An arginine on one helix of a bacterial tRNA-specific adenosine deaminase sets a long, positively charged side chain beside a patch of alanine, valine and leucine. This enzyme is the target of a 94-residue minibinder. All effects described here are derived from predicted structures, evaluated by computer at the interface, and neither structures nor outcomes are measured.

Target sequence: MTTHEQFLAQAIELARHNVEERGGRPFGAVLVRDGAVVATGVNEMGASGDPTAHAELQAIRAAARALGALRLDGCTVYASGHPCPMCLAAMTMAGVTAVYYAHSNDEGAPYGLSTAGVYAELAKPLADQAMTIRHLPVRVGGLDLYGLWRDRQRG

Starting binder sequence: MDEEEILDKYFYKAFQEGRAELKEIAKEKGISEEDFKNGINYAAVEINISIKDPNYKGGRKEFLAIAEEELYKKIVEIAYDYMLEYYKEKGILK

Backbone model:
């Protein structure tokens, strides 16, 4: 078994444990840097009441805490299932350079676990999406909001 | 949230800073570099399960009861035990 396959097997074991011992959804993730585990995550949506508590996002949060950093450059995520668009965006923004997954969205679909529909929705032009998205360029007096933020970073 | 930050930091610290010590112990037992990598990563995942699940094999309650400066040493000790478990299961050690 390759190193990637070994980490994927570990992500699947996390998912199994989450189902069997925690009553959770079947999703686990292992976050790795330089061949070493940095953090893990499981789906905690039911346990926490947080609709964003996906395994990959939990692993990203745990890695950021462990490293004391907002960037996860050089990290790879191993996910038991296909990452949803939220988790993929979070990985991209954090600088994660690779993700491997074991179970496809097609495999999850009969169980109501596929996020393929969300990917398809997000691929539409913004004007065609079901969500109302509007730019309303409100200004508040003479406030230079981004200038204020920039200037405080010098401290 | 503070509890999760403490546990995540000490987990990472144990495996970053304790890795050299664990590697020397594995080398003394004749464990190959590849088997060391597999063993320590197995241990990392098992300890992460314990940290994330308060009822699993003693769980986070037992970790949080340990003083911060001793938690690192405890995590390294448990990592060593999980590595031995892995090597025995794989037939690498007797």
């Amino acid at each position: 078994m390759t190193t990637h396959e070994q980490f994927l097997a570990q992500a699947i074991e996390l998912a199994r444990h989450n189902v069997e011992e925690r009553g959770g959804r079947p999703f686990g993730a292992v976050l790795v840097r330089d061949g070493a585990v940095v953090a893990t995550g499981v789906n905690e949506m039911g346990a926490s009441g947080d609709p964003t508590a996906h395994a990959e996002l939990q692993a990203i949060r745990a890695a950021a805490r462990a490293l004391g950093a907002l960037r996860l450059d050089g990290c790879t995520v191993y996910a038991s299932g296909h990452p949803c668009p939220m988790c993929l965006a979070a990985m991209t923004m954090a600088g994660v350079t690779a993700v491997y997954y074991a179970h496809s969205n097609d495999e999850g679909a009969p169980y109501g676990l596929s996020t393929a529909g969300v990917y398809a929705e997000l691929a539409k032009p913004l004007a065609d999406q079901a969500m109302t998205i509007r730019h309303l360029p409100v200004r508040v007096g003479g406030l230079d909001l981004y200038g204020l933020w920039r200037d405080r970073q010098r401290g | 949230m503070d509890e999760e930050e403490i546990l995540d930091k000490y987990f990472y610290k144990a495996f970053q800073e304790g890795r050299a010590e664990l590697k020397e112990i594995a080398k003394e037992k004749g464990i190959s570099e590849e088997d060391f990598k597999n063993g320590i990563n197995y241990a990392a995942v098992e300890i992460n399960i314990s940290i994330k699940d308060p009822n699993y094999k003693g769980g986070r309650k037992e970790f949080l009861a340990i003083a911060e400066e001793e938690l690192y040493k405890k995590i390294v000790e448990i990592a060593y035990d999980y590595m031995l478990e892995y090597y025995k299961e794989k037939g690498i050690l007797k």

The arginine is R65. In the starting model, binder helix 1 forms salt bridges to it through E4 and D8, while Y12 lies against target V38, A66 and L67 and hydrogen-bonds to target R33. Binder helix 2 runs across target F7, Q10, L14, V37 and T40, and the following loop reaches target H17 and R22. All mutations are in the binder. Each mutant is made from the best design so far and replaces it only if it compares favorably.

## Mutant 1

D8Q/F11V is predicted to bind worse than the starting design. D8 rests against target A62, R65 and A66 and pairs its charge with R65, whereas F11 only grazes the target strand at V37 to A39. Glutamine can hydrogen-bond but is neutral, so loss of the salt bridge is a plausible cause. The mutant cannot be placed reliably on the target, leaving its contacts unknown.

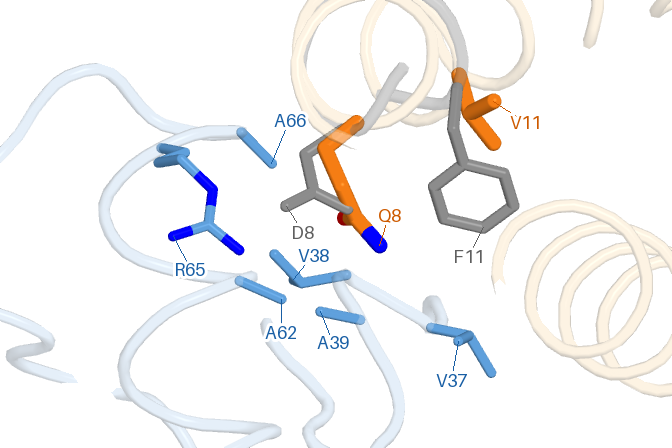
D8Q/F11V near target V37, V38, A62 and R65, with old side chains in gray, new ones in orange and target residues in blue. Here and below, any dashes link polar atoms that lie close in one sampled model; the description keeps to bonds found in a majority of the models.

## Mutant 2

With E5T/D8E/F11Y, predicted affinity falls sharply. Glutamate preserves the charge at position 8 but carries it one carbon farther out, which may spoil the fit against target R65. Threonine removes another acid at the edge of that arginine, and tyrosine adds a hydroxyl near the target's valines. The model settles on no dependable arrangement that could separate these effects.

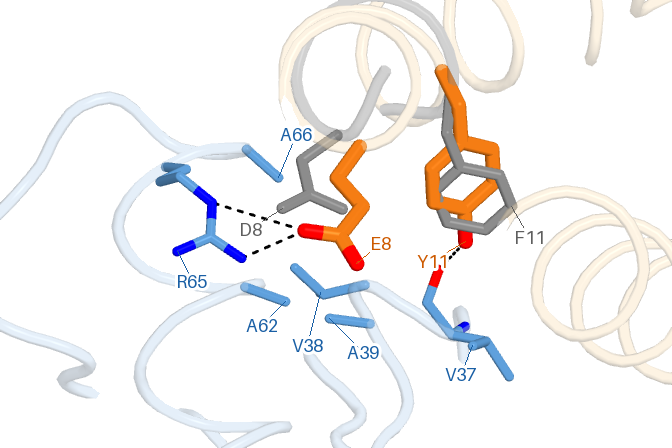
D8E/F11Y beside target V37, V38, A62 and R65.

## Mutant 3

The predicted effect of E5D/Y42V/D53R is negative. Loop residue D53 lies against target H17 and R22, so arginine here could bring two positive charges together. E5 and Y42 make only glancing contact with target R65 and Q10, respectively, although valine also suits a helix poorly. With the binding geometry uncertain, repulsion is only one possible explanation.

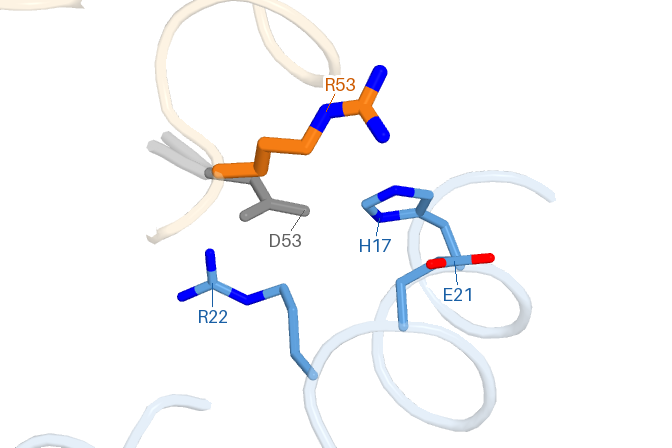
D53R with target H17, E21 and R22.

## Mutant 4

K9E/R19S/Y42L is inferior by the score. All three original residues are peripheral: K9 brushes target R65 and A66, R19 brushes A36, and Y42 brushes Q10. An extra acid near R65 might seem attractive, but this combination has no trustworthy modelled position, and the old contacts do not explain the decline.

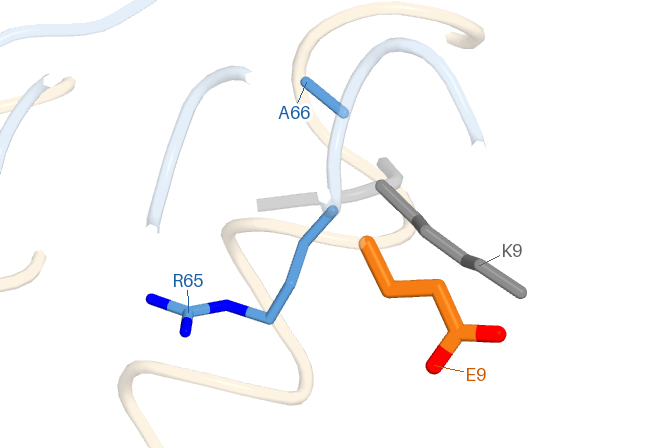
K9E next to target R65 and A66.

## Mutant 5

E17K/K52R is predicted to destabilize the complex. Binder E17 has no persistent target contact, while K52, on helix 2, sits close to the like charge of target R65. Arginine retains that positive charge, and E17K makes the binder more positive overall. The mutant's placement is too uncertain to show which change matters.

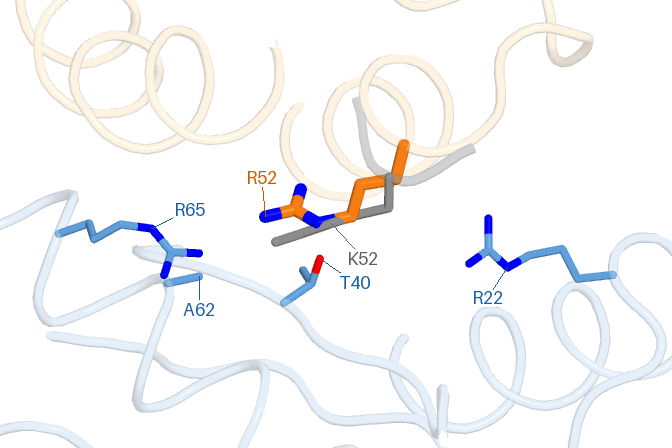
K52R amid target R22, T40, A62 and R65.

## Mutant 6

Predicted affinity drops steeply for V45T/Y56Q. V45 packs against target Q10 and L14, and loop residue Y56 leans on target H17. Threonine has nearly the shape of valine but swaps a methyl for a hydroxyl, which would be a poor neighbor for leucine. Glutamine also removes the aromatic ring from the loop. No reliable complex emerges, so neither cost is established.

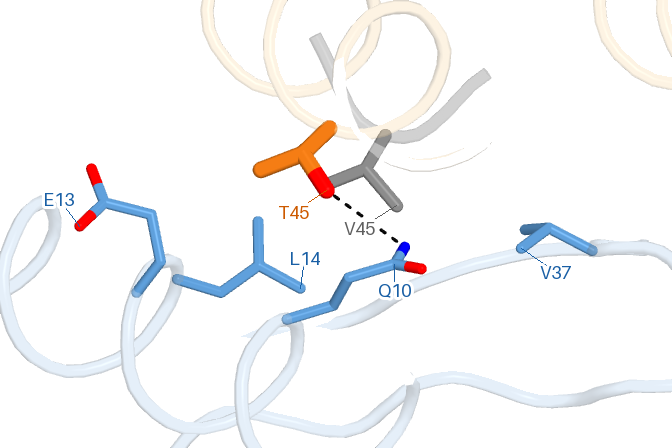
V45T with target Q10, E13, L14 and V37.

## Mutant 7

E4Y/N38D is predicted to bind much worse. Tyrosine cannot reproduce the salt bridge from E4 to target R65, and aspartate introduces a charge where N38 lightly touches target Q6. Either change could contribute, but the prediction offers no credible view of the new contacts.

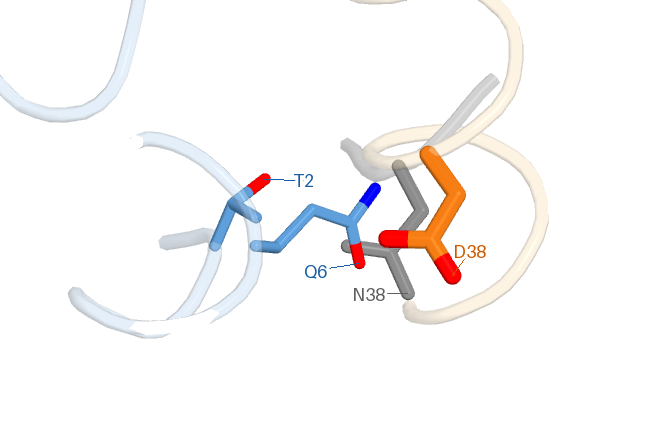
N38D near target T2 and Q6.

## Mutant 8

E5R/D8N/A44V has a strongly negative predicted effect. Asparagine keeps the size of D8 without its charge, and E5R puts a positive group near target R65, so attraction may give way to repulsion. A44 sits directly against target V37, where a branched side chain may not fit. Both explanations are inferences, since the mutant's orientation is unresolved.

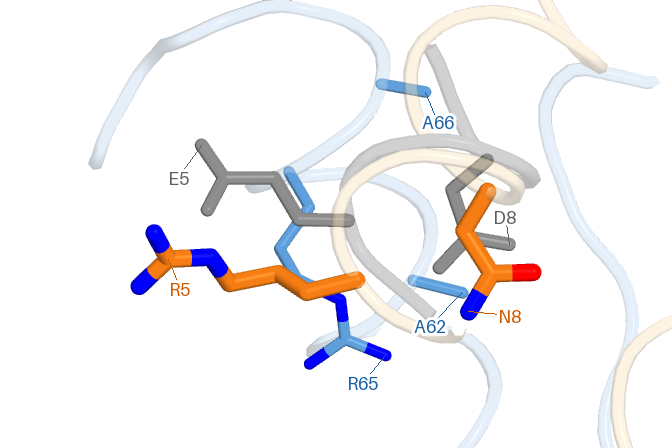
D8N/E5R beside target A62, R65 and A66.

## Mutant 9

K9M/Y56W is predicted to bind worse, and the starting design remains the best design so far. Methionine removes a positive charge at the margin of target R65 and A66, while tryptophan enlarges the ring that meets target H17. Both seem chemically reasonable, yet the model finds no convincing binding mode, and the earlier contacts supply no clear reason.

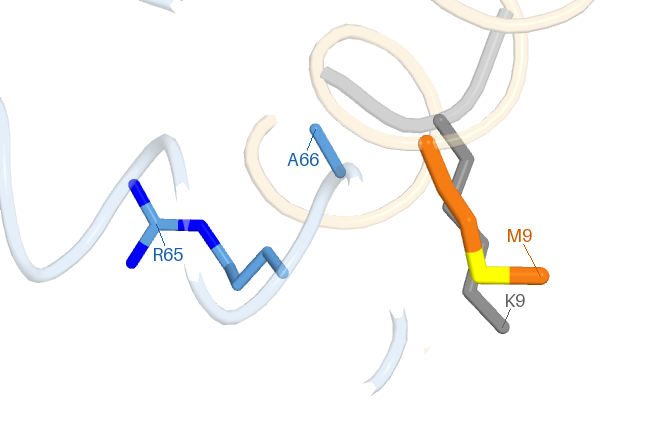
K9M alongside target R65 and A66.

## Mutant 10

D8E/K52I/D53P is far inferior by the score. Isoleucine removes the like charge that K52 holds near target R65, but D8E again lengthens that arginine's salt-bridge partner. Proline takes away the acid beside target H17 and R22 and restricts the loop's backbone. These changes may outweigh any electrostatic relief, though no well-defined complex is available to check.

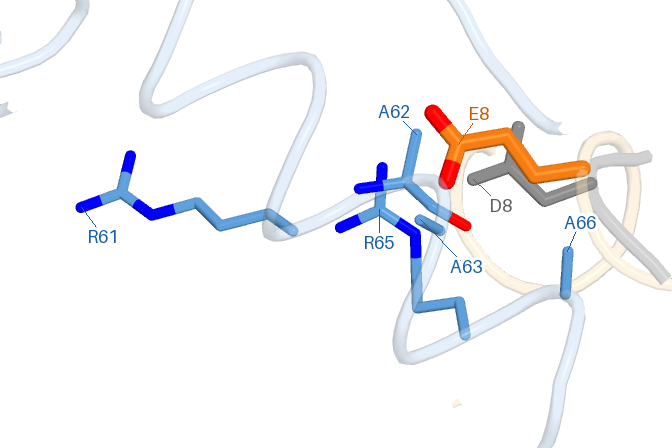
D8E, with the mutant laid onto the earlier design's pose, near target R61, A62, R65 and A66.

## Mutant 11

K52R/Y56D is predicted to stabilize the complex greatly and becomes the best design so far. R52 no longer shows the close approach to target R65, and its backbone hydrogen-bonds to target R22. D56 gives up the tyrosine's contact with target H17 and finds no lasting partner.

Elsewhere, binder Y12 gains packing against target V37, and binder N38 now rests on target Q6 and hydrogen-bonds to it through the backbone. The salt bridge from binder E4 to R65 disappears. Such scattered changes suggest that the binder seats itself slightly differently. K52R also occurs in the unfavorable mutant 5, and Y56D is never tested alone, so the gain belongs to the pair.

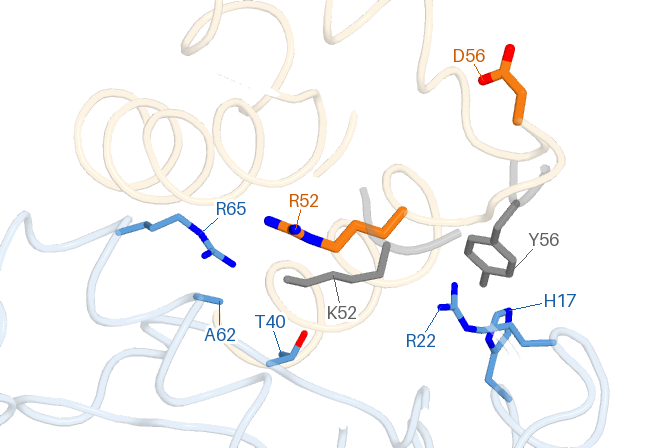
K52R/Y56D with target H17, R22, T40 and R65.

## Mutant 12

Y12I/N38H is predicted to bind far worse than mutant 11. Y12 spans target V37, V38, A66 and L67, bridging a strand and a helix. Isoleucine is hydrophobic but probably too short to cover this patch as the ring does. Histidine also adds bulk where N38 meets target Q6. The mutant's position is indeterminate, and the two effects cannot be separated.

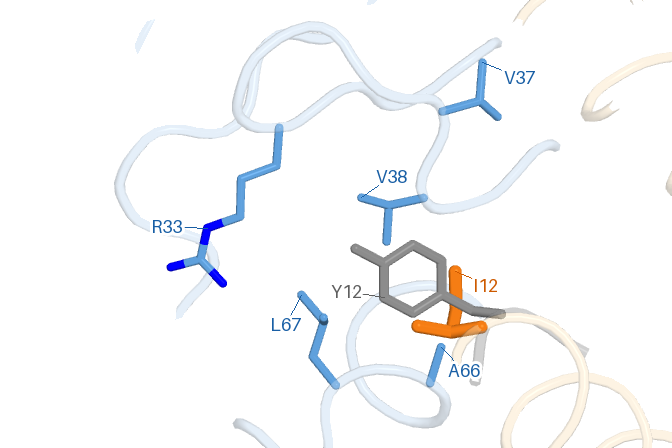
Y12I against target R33, V37, V38, A66 and L67.

## Mutant 13

For N38Y/V45L, the fall in predicted affinity is large. In the best design so far, V45 nests among target Q10, L14, V30 and V37, and N38 lies against target Q6. Both replacements are larger and may crowd helix 2 off the surface, although no secure model shows this. Together with mutant 6, the result hints that position 45 is sensitive to both size and polarity.

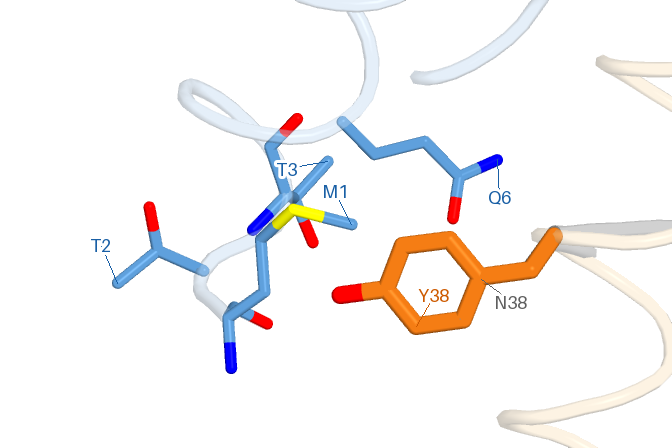
N38Y, with the mutant laid onto the earlier design's pose, near target M1, T2, T3 and Q6.

## Mutant 14

Predicted affinity rises with F11L/K57E/K90E, and all three mutations are carried forward. Positions 11 and 90, on helices 1 and 4, have no consistent target contact before or after. K57E removes a salt bridge from the loop to target E21, while binder D53 gains packing against target H17. These contacts do not readily explain the improvement, which may arise indirectly from the binder's own packing or charge.

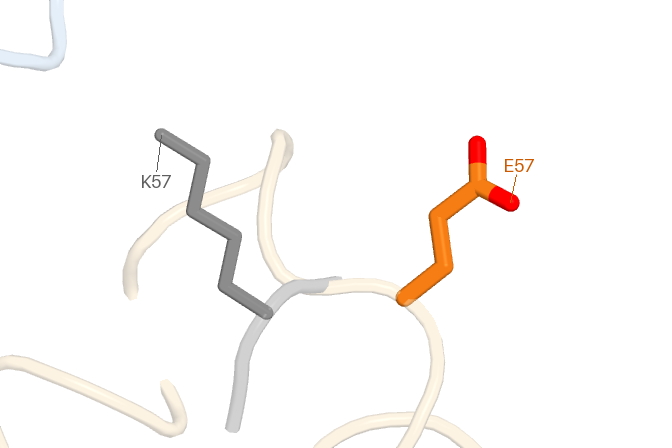
K57E, with the old binder laid onto the new pose and no target residue close enough to be drawn.

## Mutant 15

D2S/E57K is superior to mutant 14 by the score and becomes the best design so far. Lysine returns to position 57 and restores the salt bridge to target E21. Position 2 makes no sustained target contact as either aspartate or serine. The recovered charge pair is the simplest explanation, though D2S may contribute, and it suggests that mutant 14 improves in spite of K57E.

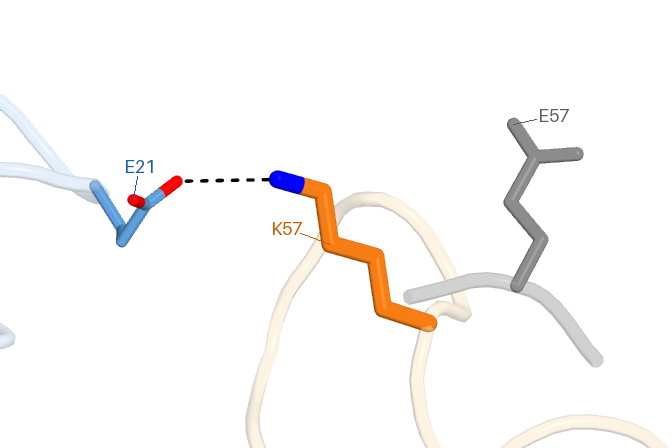
E57K near target E21, with the old binder laid onto the new pose.

## Mutant 16

D8E/Y80E/E89K is predicted to destabilize the complex relative to mutant 15 and is not kept. D8 packs against target A62 and R65 and forms a salt bridge with R65. The longer E8 loses these interactions and hydrogen-bonds to target T40 instead. Positions 80 and 89, on helix 4, have no stable target contact in either design.

Other changes look helpful: binder Y42 gains a backbone hydrogen bond to target Q10, binder I49 and R52 gain packing on target E13 and R22, respectively, and binder E46 no longer sits near the like charge of E13. The net decline suggests that these do not make up for the lost pairing with R65, although the helix 4 mutations could also matter.

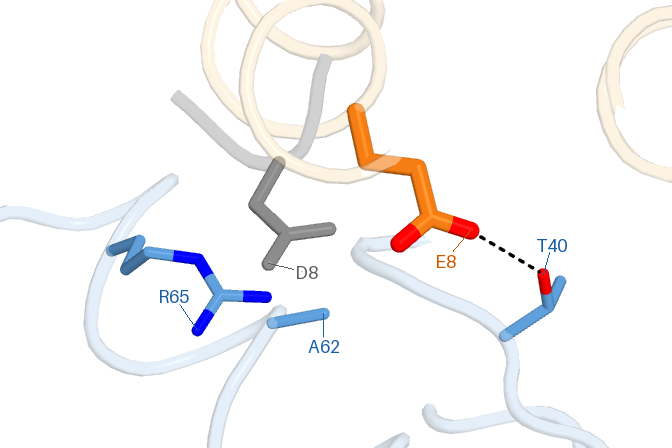
D8E with target T40, A62 and R65.

## Final design and target preferences

The best design overall is mutant 15, which carries D2S/F11L/K52R/Y56D/K90E relative to the start. It is predicted to bind far better than the starting design, and its interface is modelled with confidence.

Final binder sequence: MSEEEILDKYLYKAFQEGRAELKEIAKEKGISEEDFKNGINYAAVEINISIRDPNDKGGRKEFLAIAEEELYKKIVEIAYDYMLEYYKEEGILK

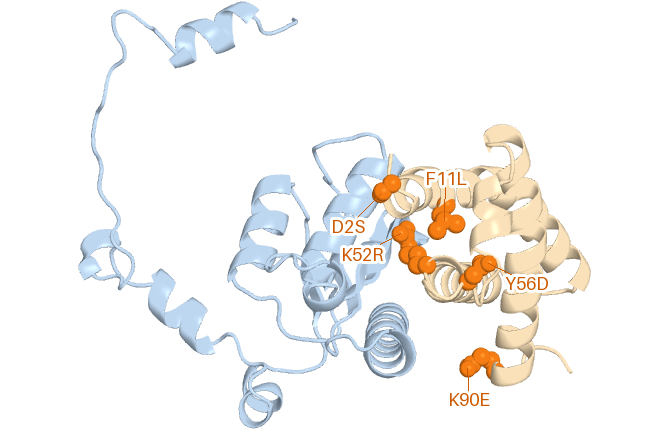
The whole final complex, with the target in pale blue, the binder in pale orange and side chains that differ from the start as orange spheres.

On helix 1, the predictions favor acids facing target R65, supplied in the final model by E5 and D8. Aspartate appears to have the appropriate reach at position 8: every mutant with glutamate, glutamine or asparagine there fares worse, though always alongside other mutations. Position 12 appears to need a broad aromatic side chain to cover target V37, V38, A66 and L67.

On helix 2, the models favor compact hydrophobic residues, with A44 against target V37, V45 among Q10, L14, V30 and V37, and I49 against L14 and H17. Asparagines provide the polar anchors: N38 at target Q6, N41 at Q10 and the backbone of G35 and V37, and N48 at T40. Positions 41, 48 and 49 are never varied, so their roles rest on contacts alone. Farther along, the favored combination is R52 with D56, together with a lysine at position 57 to pair with target E21.

The predictions argue against neutralizing or lengthening D8, adding positive charge beside target R65 or R22, shrinking Y12, adding bulk at positions 38, 44 and 45, or making position 45 polar. Because every mutant combines several mutations, each of these preferences remains an inference.